# Shaping a nanobody against a bacterial recombinase domain

The target is a bacterial resolvase/invertase-type recombinase catalytic domain-containing protein.

Target sequence: MAAERAALFLATRLPTDPKEAKRRPHPESELADQEARLRELAARECYHVTRVFSEILPEFPEQRPGLKALRTAMWLREIDVILVPSPECLYRDPERLKAFLIEARTLGERVEFLEVPPLYAWVVKEYGWPREWSR

Starting nanobody, numbered sequentially: EVQLVESGGRLVRTGGSLRLSCAASGSTVSDLAIGWFRQAPGKEREVVALILPGNSYTWHADFVKGRFTISRDNAKNTVYLQMNSLKPEDTAVYYCAARDPYDKGIYWGQGTQVTVSS

Every structure and binding effect described here is a computed prediction rather than a measurement.

## CDR3 and the patch around target R77

What does I34W/R99V do? Binder I34 in CDR1 only grazes target W75, while R99 in CDR3 lies against target W75, R77 and L107 and hydrogen-bonds to the W75 and L107 backbones.

The candidate underperforms badly in silico, and the starting design remains the current lead. No reliable pose emerges, so contacts cannot show which swap is responsible.

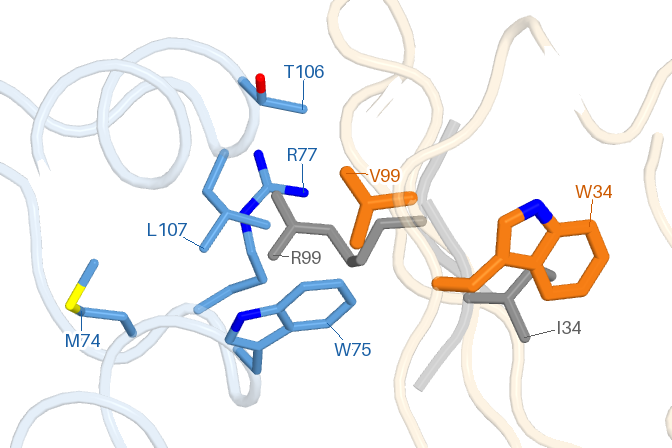
I34W/R99V near target W75, R77 and L107, with old side chains gray, new ones orange and target residues blue. Throughout, dashed lines are the polar contacts of just the one model drawn; the text follows the consensus of the predictions, so the two can differ.

How does Y102M/K104R fare in CDR3? Binder Y102 has no lasting target contact, while K104 rests against target R77 and hydrogen-bonds to it through its own backbone.

The modelled interaction gets stronger, and both swaps are kept. R104 retains that bond and adds a salt bridge to target D80 and a hydrogen bond to the target G108 backbone, despite nearby positive charges on target R5 and R77. M102 finds no steady partner, so arginine's broad, bond-donating tip is the likelier explanation, though neither swap is tested alone.

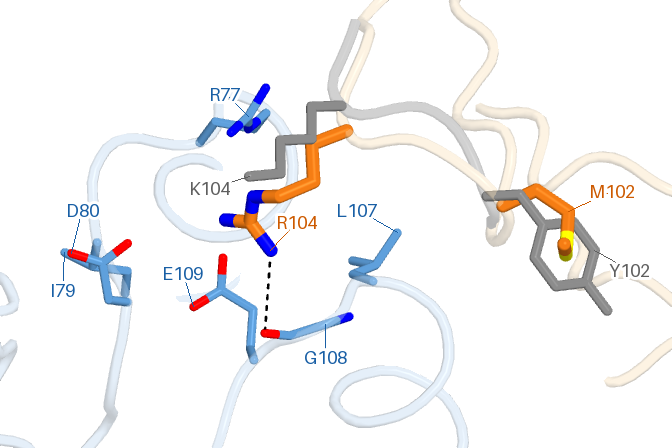
Y102M/K104R with target R77, D80 and G108.

What follows from P101Y/D103S in the same loop? Binder P101 brushes target T106, and D103 makes no sustained contact.

This pair falls far short in silico and is dropped. Y101 only skims target R105 and T106, and S103 stays unengaged, leaving the loss unexplained by contacts.

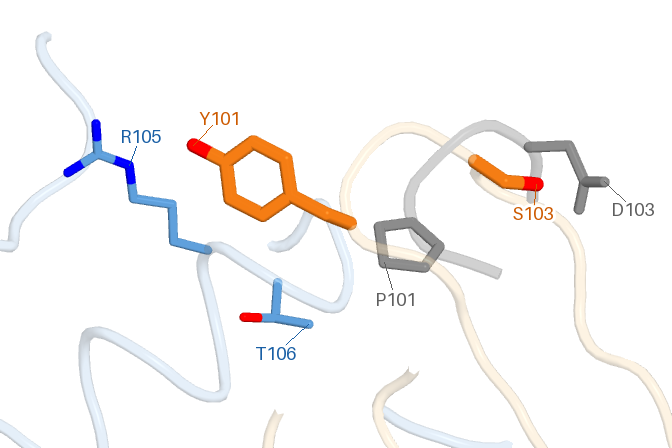
P101Y/D103S beside target R105 and T106.

What about R99A/D103S? Binder D103 has no steady partner. R99 hydrogen-bonds to the backbones of target M74, W75 and L107 and sits against the like-charged target R77.

The candidate outperforms in silico and becomes the current lead. Binder A99 nestles against target W75 and L107, while S103 remains free. Elsewhere, binder A33, L52 and W59 gain contacts, and P53 loses its packing with target T106. Relief from crowding and charge repulsion may outweigh the lost hydrogen bonds, although D103S could contribute.

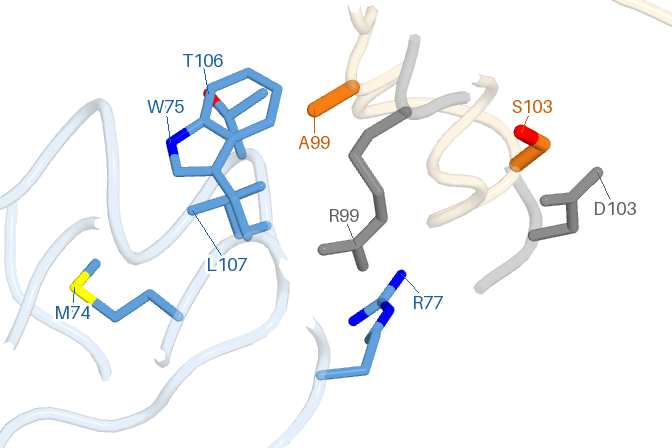
R99A/D103S with target W75, R77 and L107.

## The loops beside target T106 and R77

How does the interface take A33Y/D100E/G105Q? Binder A33 in CDR1 touches target W75 and T106. In CDR3, D100 grazes target T106 and G105 grazes target R77.

The modelled interaction gets much weaker, so none is kept. Y33 retains alanine's partners and adds target E103, E100 still only brushes T106, and Q105 has no steady contact. Binder L52 loses target A99 and E103, suggesting that the tyrosine crowds its CDR2 neighbor.

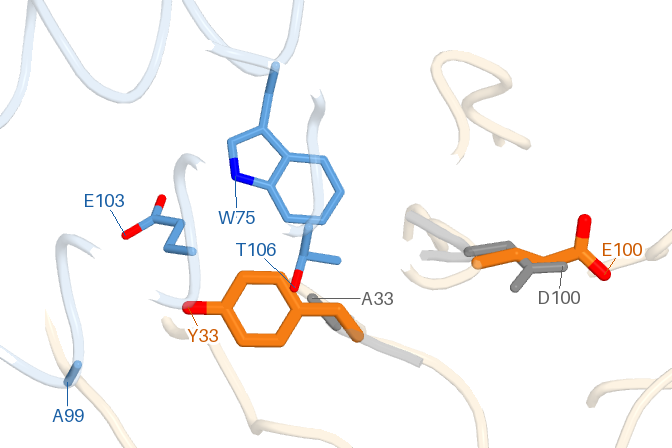
A33Y and D100E near target W75, E103 and T106.

What happens with G105T/I106V, late in CDR3? Binder G105 lightly touches target R77, and I106 lies against target W75, R77 and L107.

Performance in silico is about level, and the current lead stays. V106 keeps only target R77, and T105 has no lasting partner. Some of isoleucine's packing therefore seems dispensable.

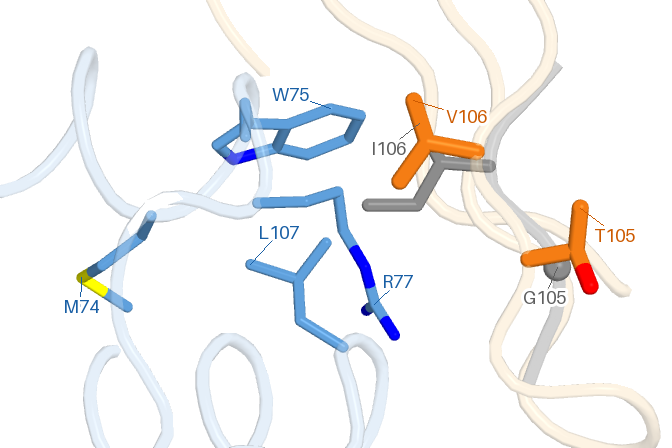
G105T/I106V with target W75, R77 and L107.

Where does A99R/P101T/G105P take CDR3? Binder A99 contacts target W75 and L107, P101 now rests on target T106, and G105 skims target R77.

The candidate underperforms by a wide margin in silico and is set aside. R99 recovers its hydrogen bonds to the target backbone but again sits near positive R77, while T101 and P105 keep their predecessors' contacts. Renewed repulsion could be the cost, as could moving proline's rigidity along the loop.

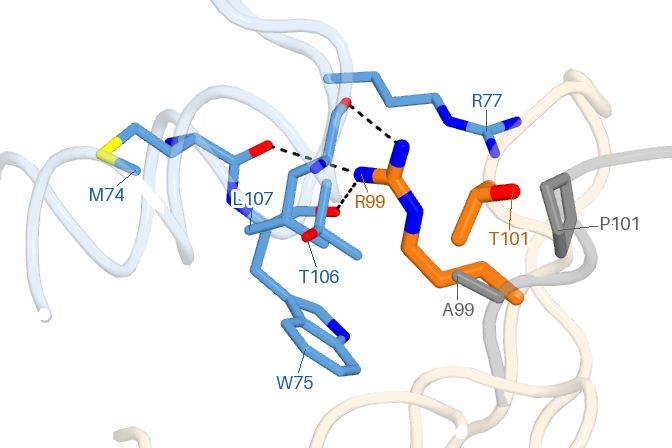
A99R and P101T, with the binders superimposed, near target W75, R77 and T106.

## Side chains facing target W75

What comes of Y57V/A97F/A99F? Binder Y57 in CDR2 touches target A99. In CDR3, binder A97 and A99 both meet target W75, and the latter also meets L107.

In silico it does far worse than the current lead, which stands. With no dependable pose, new contacts are unknown. The phenylalanines may overfill the space beside target W75, but losing the tyrosine could also matter.

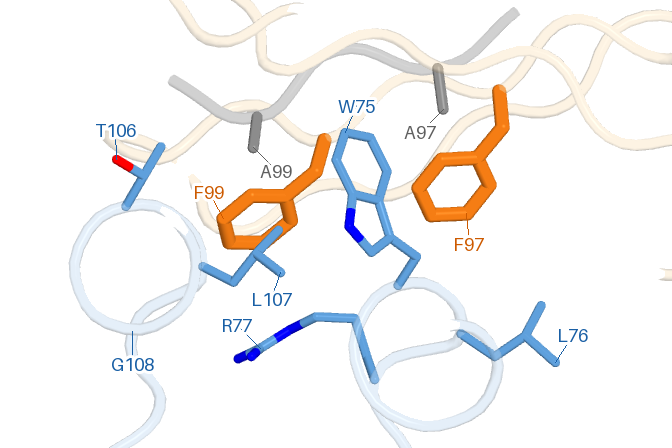
A97F and A99F near target W75, L76 and L107.

And A99R/G105P, with binder P101 left alone? Again, binder A99 starts against target W75 and L107, and G105 just reaches target R77.

The modelled interaction is again much weaker, and the pair is discarded. R99 bonds to the target M74 and L107 backbones, still close to R77, which P105 only grazes. P101T is thus unnecessary for a loss, but arginine's charge and proline's stiffness remain inseparable suspects.

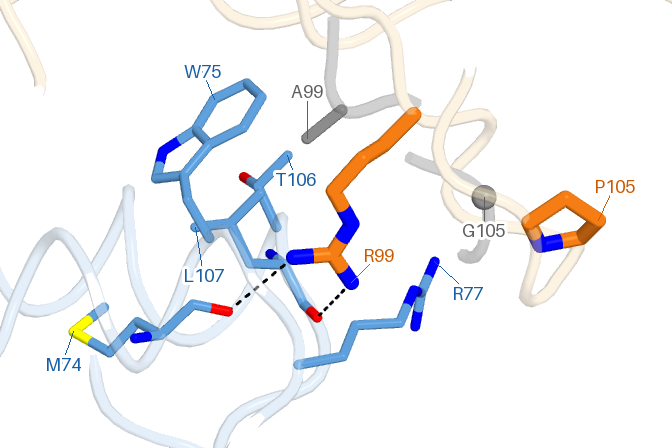
A99R/G105P with target M74, R77 and L107.

What is the effect of G105F/I106W? Binder G105 brushes target R77, while I106 fits against target W75, R77 and L107.

These swaps underperform heavily in silico and are not retained. W106 keeps the same partners, and F105 finds none. Binder A99 loses target L107, and R104 loses its backbone bond to target R77 and a contact with W129, so the added bulk may displace the loop.

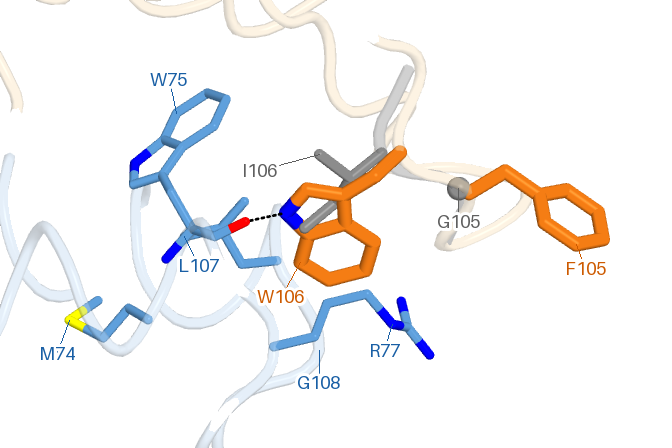
G105F/I106W beside target W75, R77 and L107.

How does L50V/A99L compare? Binder L50 in CDR2 and A99 in CDR3 both touch target W75, with the alanine also reaching L107.

A much weaker modelled interaction leaves the current lead in place. V50 still meets target W75, but L99 lies against R77 and L107 instead. Leucine may be too large for alanine's niche, though shortening L50 could share the blame.

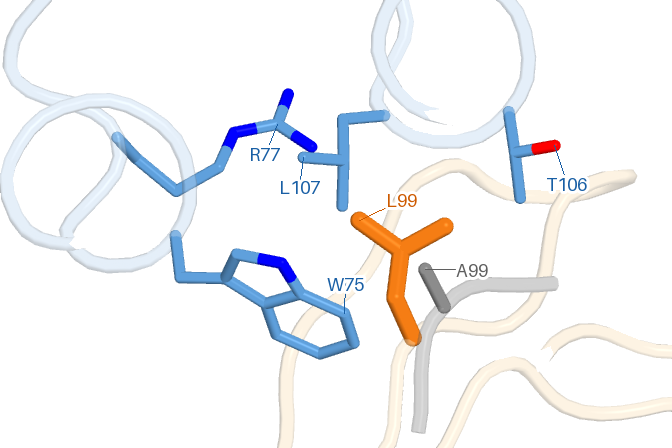
A99L with target W75, R77 and L107.

## CDR2 and the middle of CDR3

What does P53A/P101N bring? Binder P53 in CDR2 grazes target T106, and P101 in CDR3 sits against it.

The candidate trails far behind in silico and is dropped. No trustworthy pose is available to explain why. Proline restricts backbone motion, so these particular replacements might leave the loops less well organized.

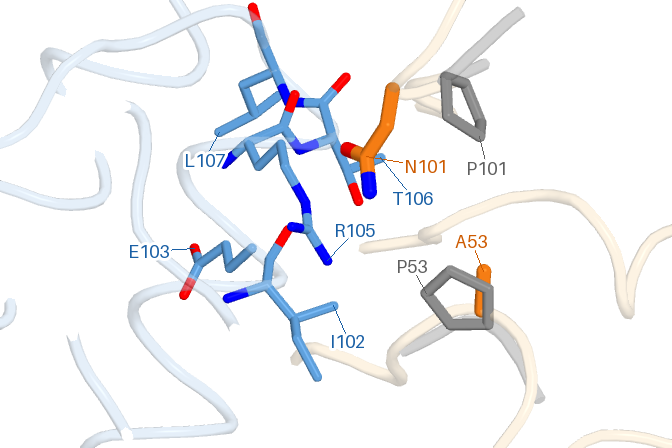
P53A/P101N, overlaid on the earlier pose, near target E103, R105 and T106.

How does Y57F/R104L play out? Binder Y57 contacts target A99, while R104 bonds through its backbone to target R77 and touches G108 and W129.

The modelled interaction weakens sharply, and neither swap stays. The nanobody adopts a different pose, with F57 on target L76 and L104 among target R71, Y91, R96 and A99. Removing arginine's polar tip, tyrosine's hydroxyl or both may destabilize the original arrangement.

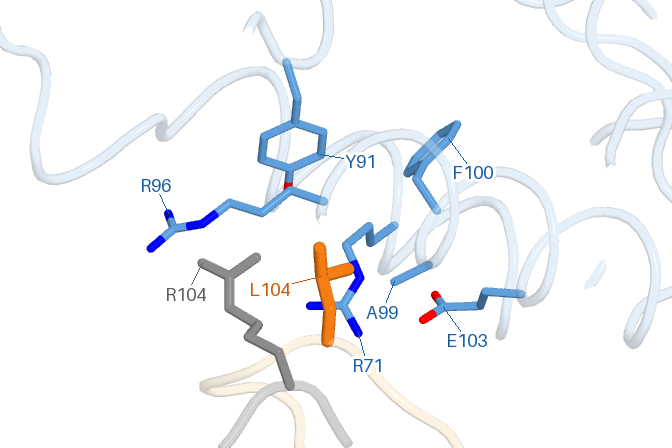
R104L, with the binders superimposed, near target R71, Y91 and R96.

What does CDR3 make of D100R/P101Y/G105T? Binder D100 skims target T106, P101 rests on it, and G105 brushes target R77.

This candidate outperforms the current lead in silico and replaces it. Y101 lies against target R105 and T106, whereas R100 only grazes T106 and binder T105 has no steady partner. The unchanged binder M102 now meets target R105 and W129 and forms a backbone-to-backbone hydrogen bond with T106. A reseated loop plausibly offsets the packing lost by binder A33, W59 and A99. P101Y also appeared in a losing candidate, so its value seems to depend on its neighbors.

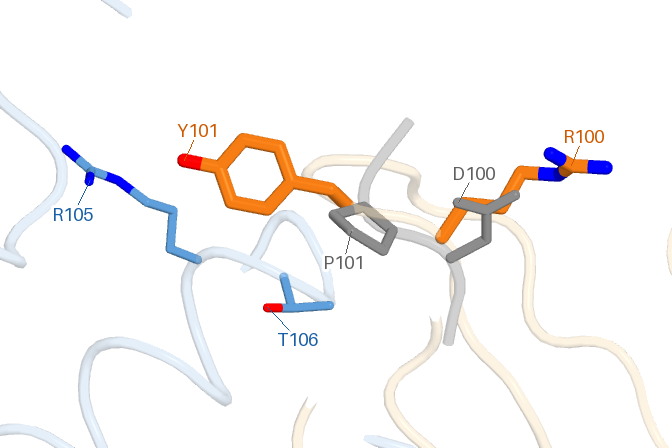
D100R and P101Y beside target R105 and T106.

What results from L52R/R104W? Binder L52 in CDR2 touches target I102 and E103. Binder R104 now forms salt bridges with target D80 and E109 and hydrogen bonds with R77 and the I79 and G108 backbones.

The pair underperforms severely in silico and is not adopted. No credible pose emerges. Tryptophan cannot replace those salt bridges, and arginine brings charge to a packing site, so either could be responsible.

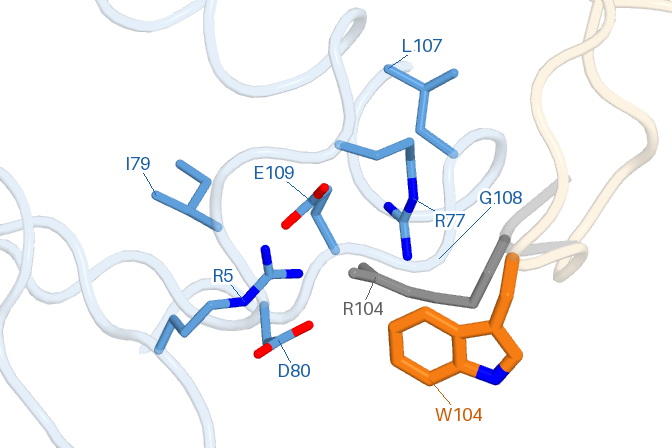
R104W with target R77, D80 and E109.

## The whole interface

The best design overall carries R99A/D100R/P101Y/Y102M/D103S/K104R/G105T and far outperforms the start in silico.

Final sequence: EVQLVESGGRLVRTGGSLRLSCAASGSTVSDLAIGWFRQAPGKEREVVALILPGNSYTWHADFVKGRFTISRDNAKNTVYLQMNSLKPEDTAVYYCAAARYMSRTIYWGQGTQVTVSS

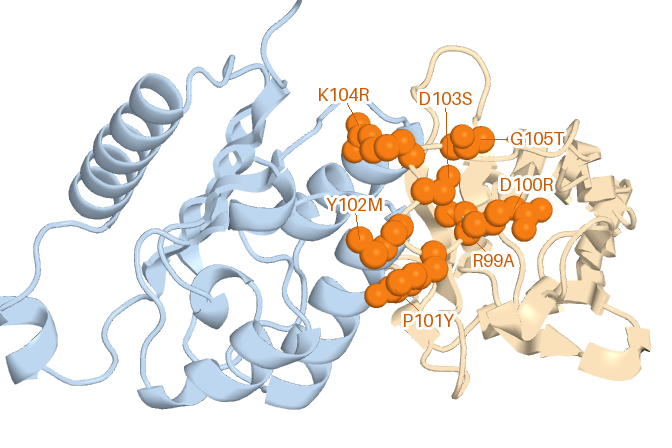
The final complex, with the target pale blue, the binder pale orange and side chains that differ from the start as orange spheres.

The predictions favor a nonpolar cradle for target W75, built from binder A33, F37, L50, A97 and I106, with a small alanine nearby at 99. Valine appears tolerable at binder 106. They also favor arginine at binder 104, facing target D80 and E109, and, within the final loop, aromatic Y101 and flexible, nonpolar M102 against target R105 and T106, with the methionine reaching W129 and W133.

Unchanged binder residues complete the modelled interface. L52, P53, Y57 and W59 supply CDR2 packing, while framework E46 forms a salt bridge with target K68 and framework D62 bonds to the target R64 backbone.

The predictions disfavor candidates with bulky residues at binder 33, 97 or 99, tryptophan at 106, proline at 105 or a hydrophobic replacement for R104. Because every swap came with others, these preferences are best read as applying to combinations.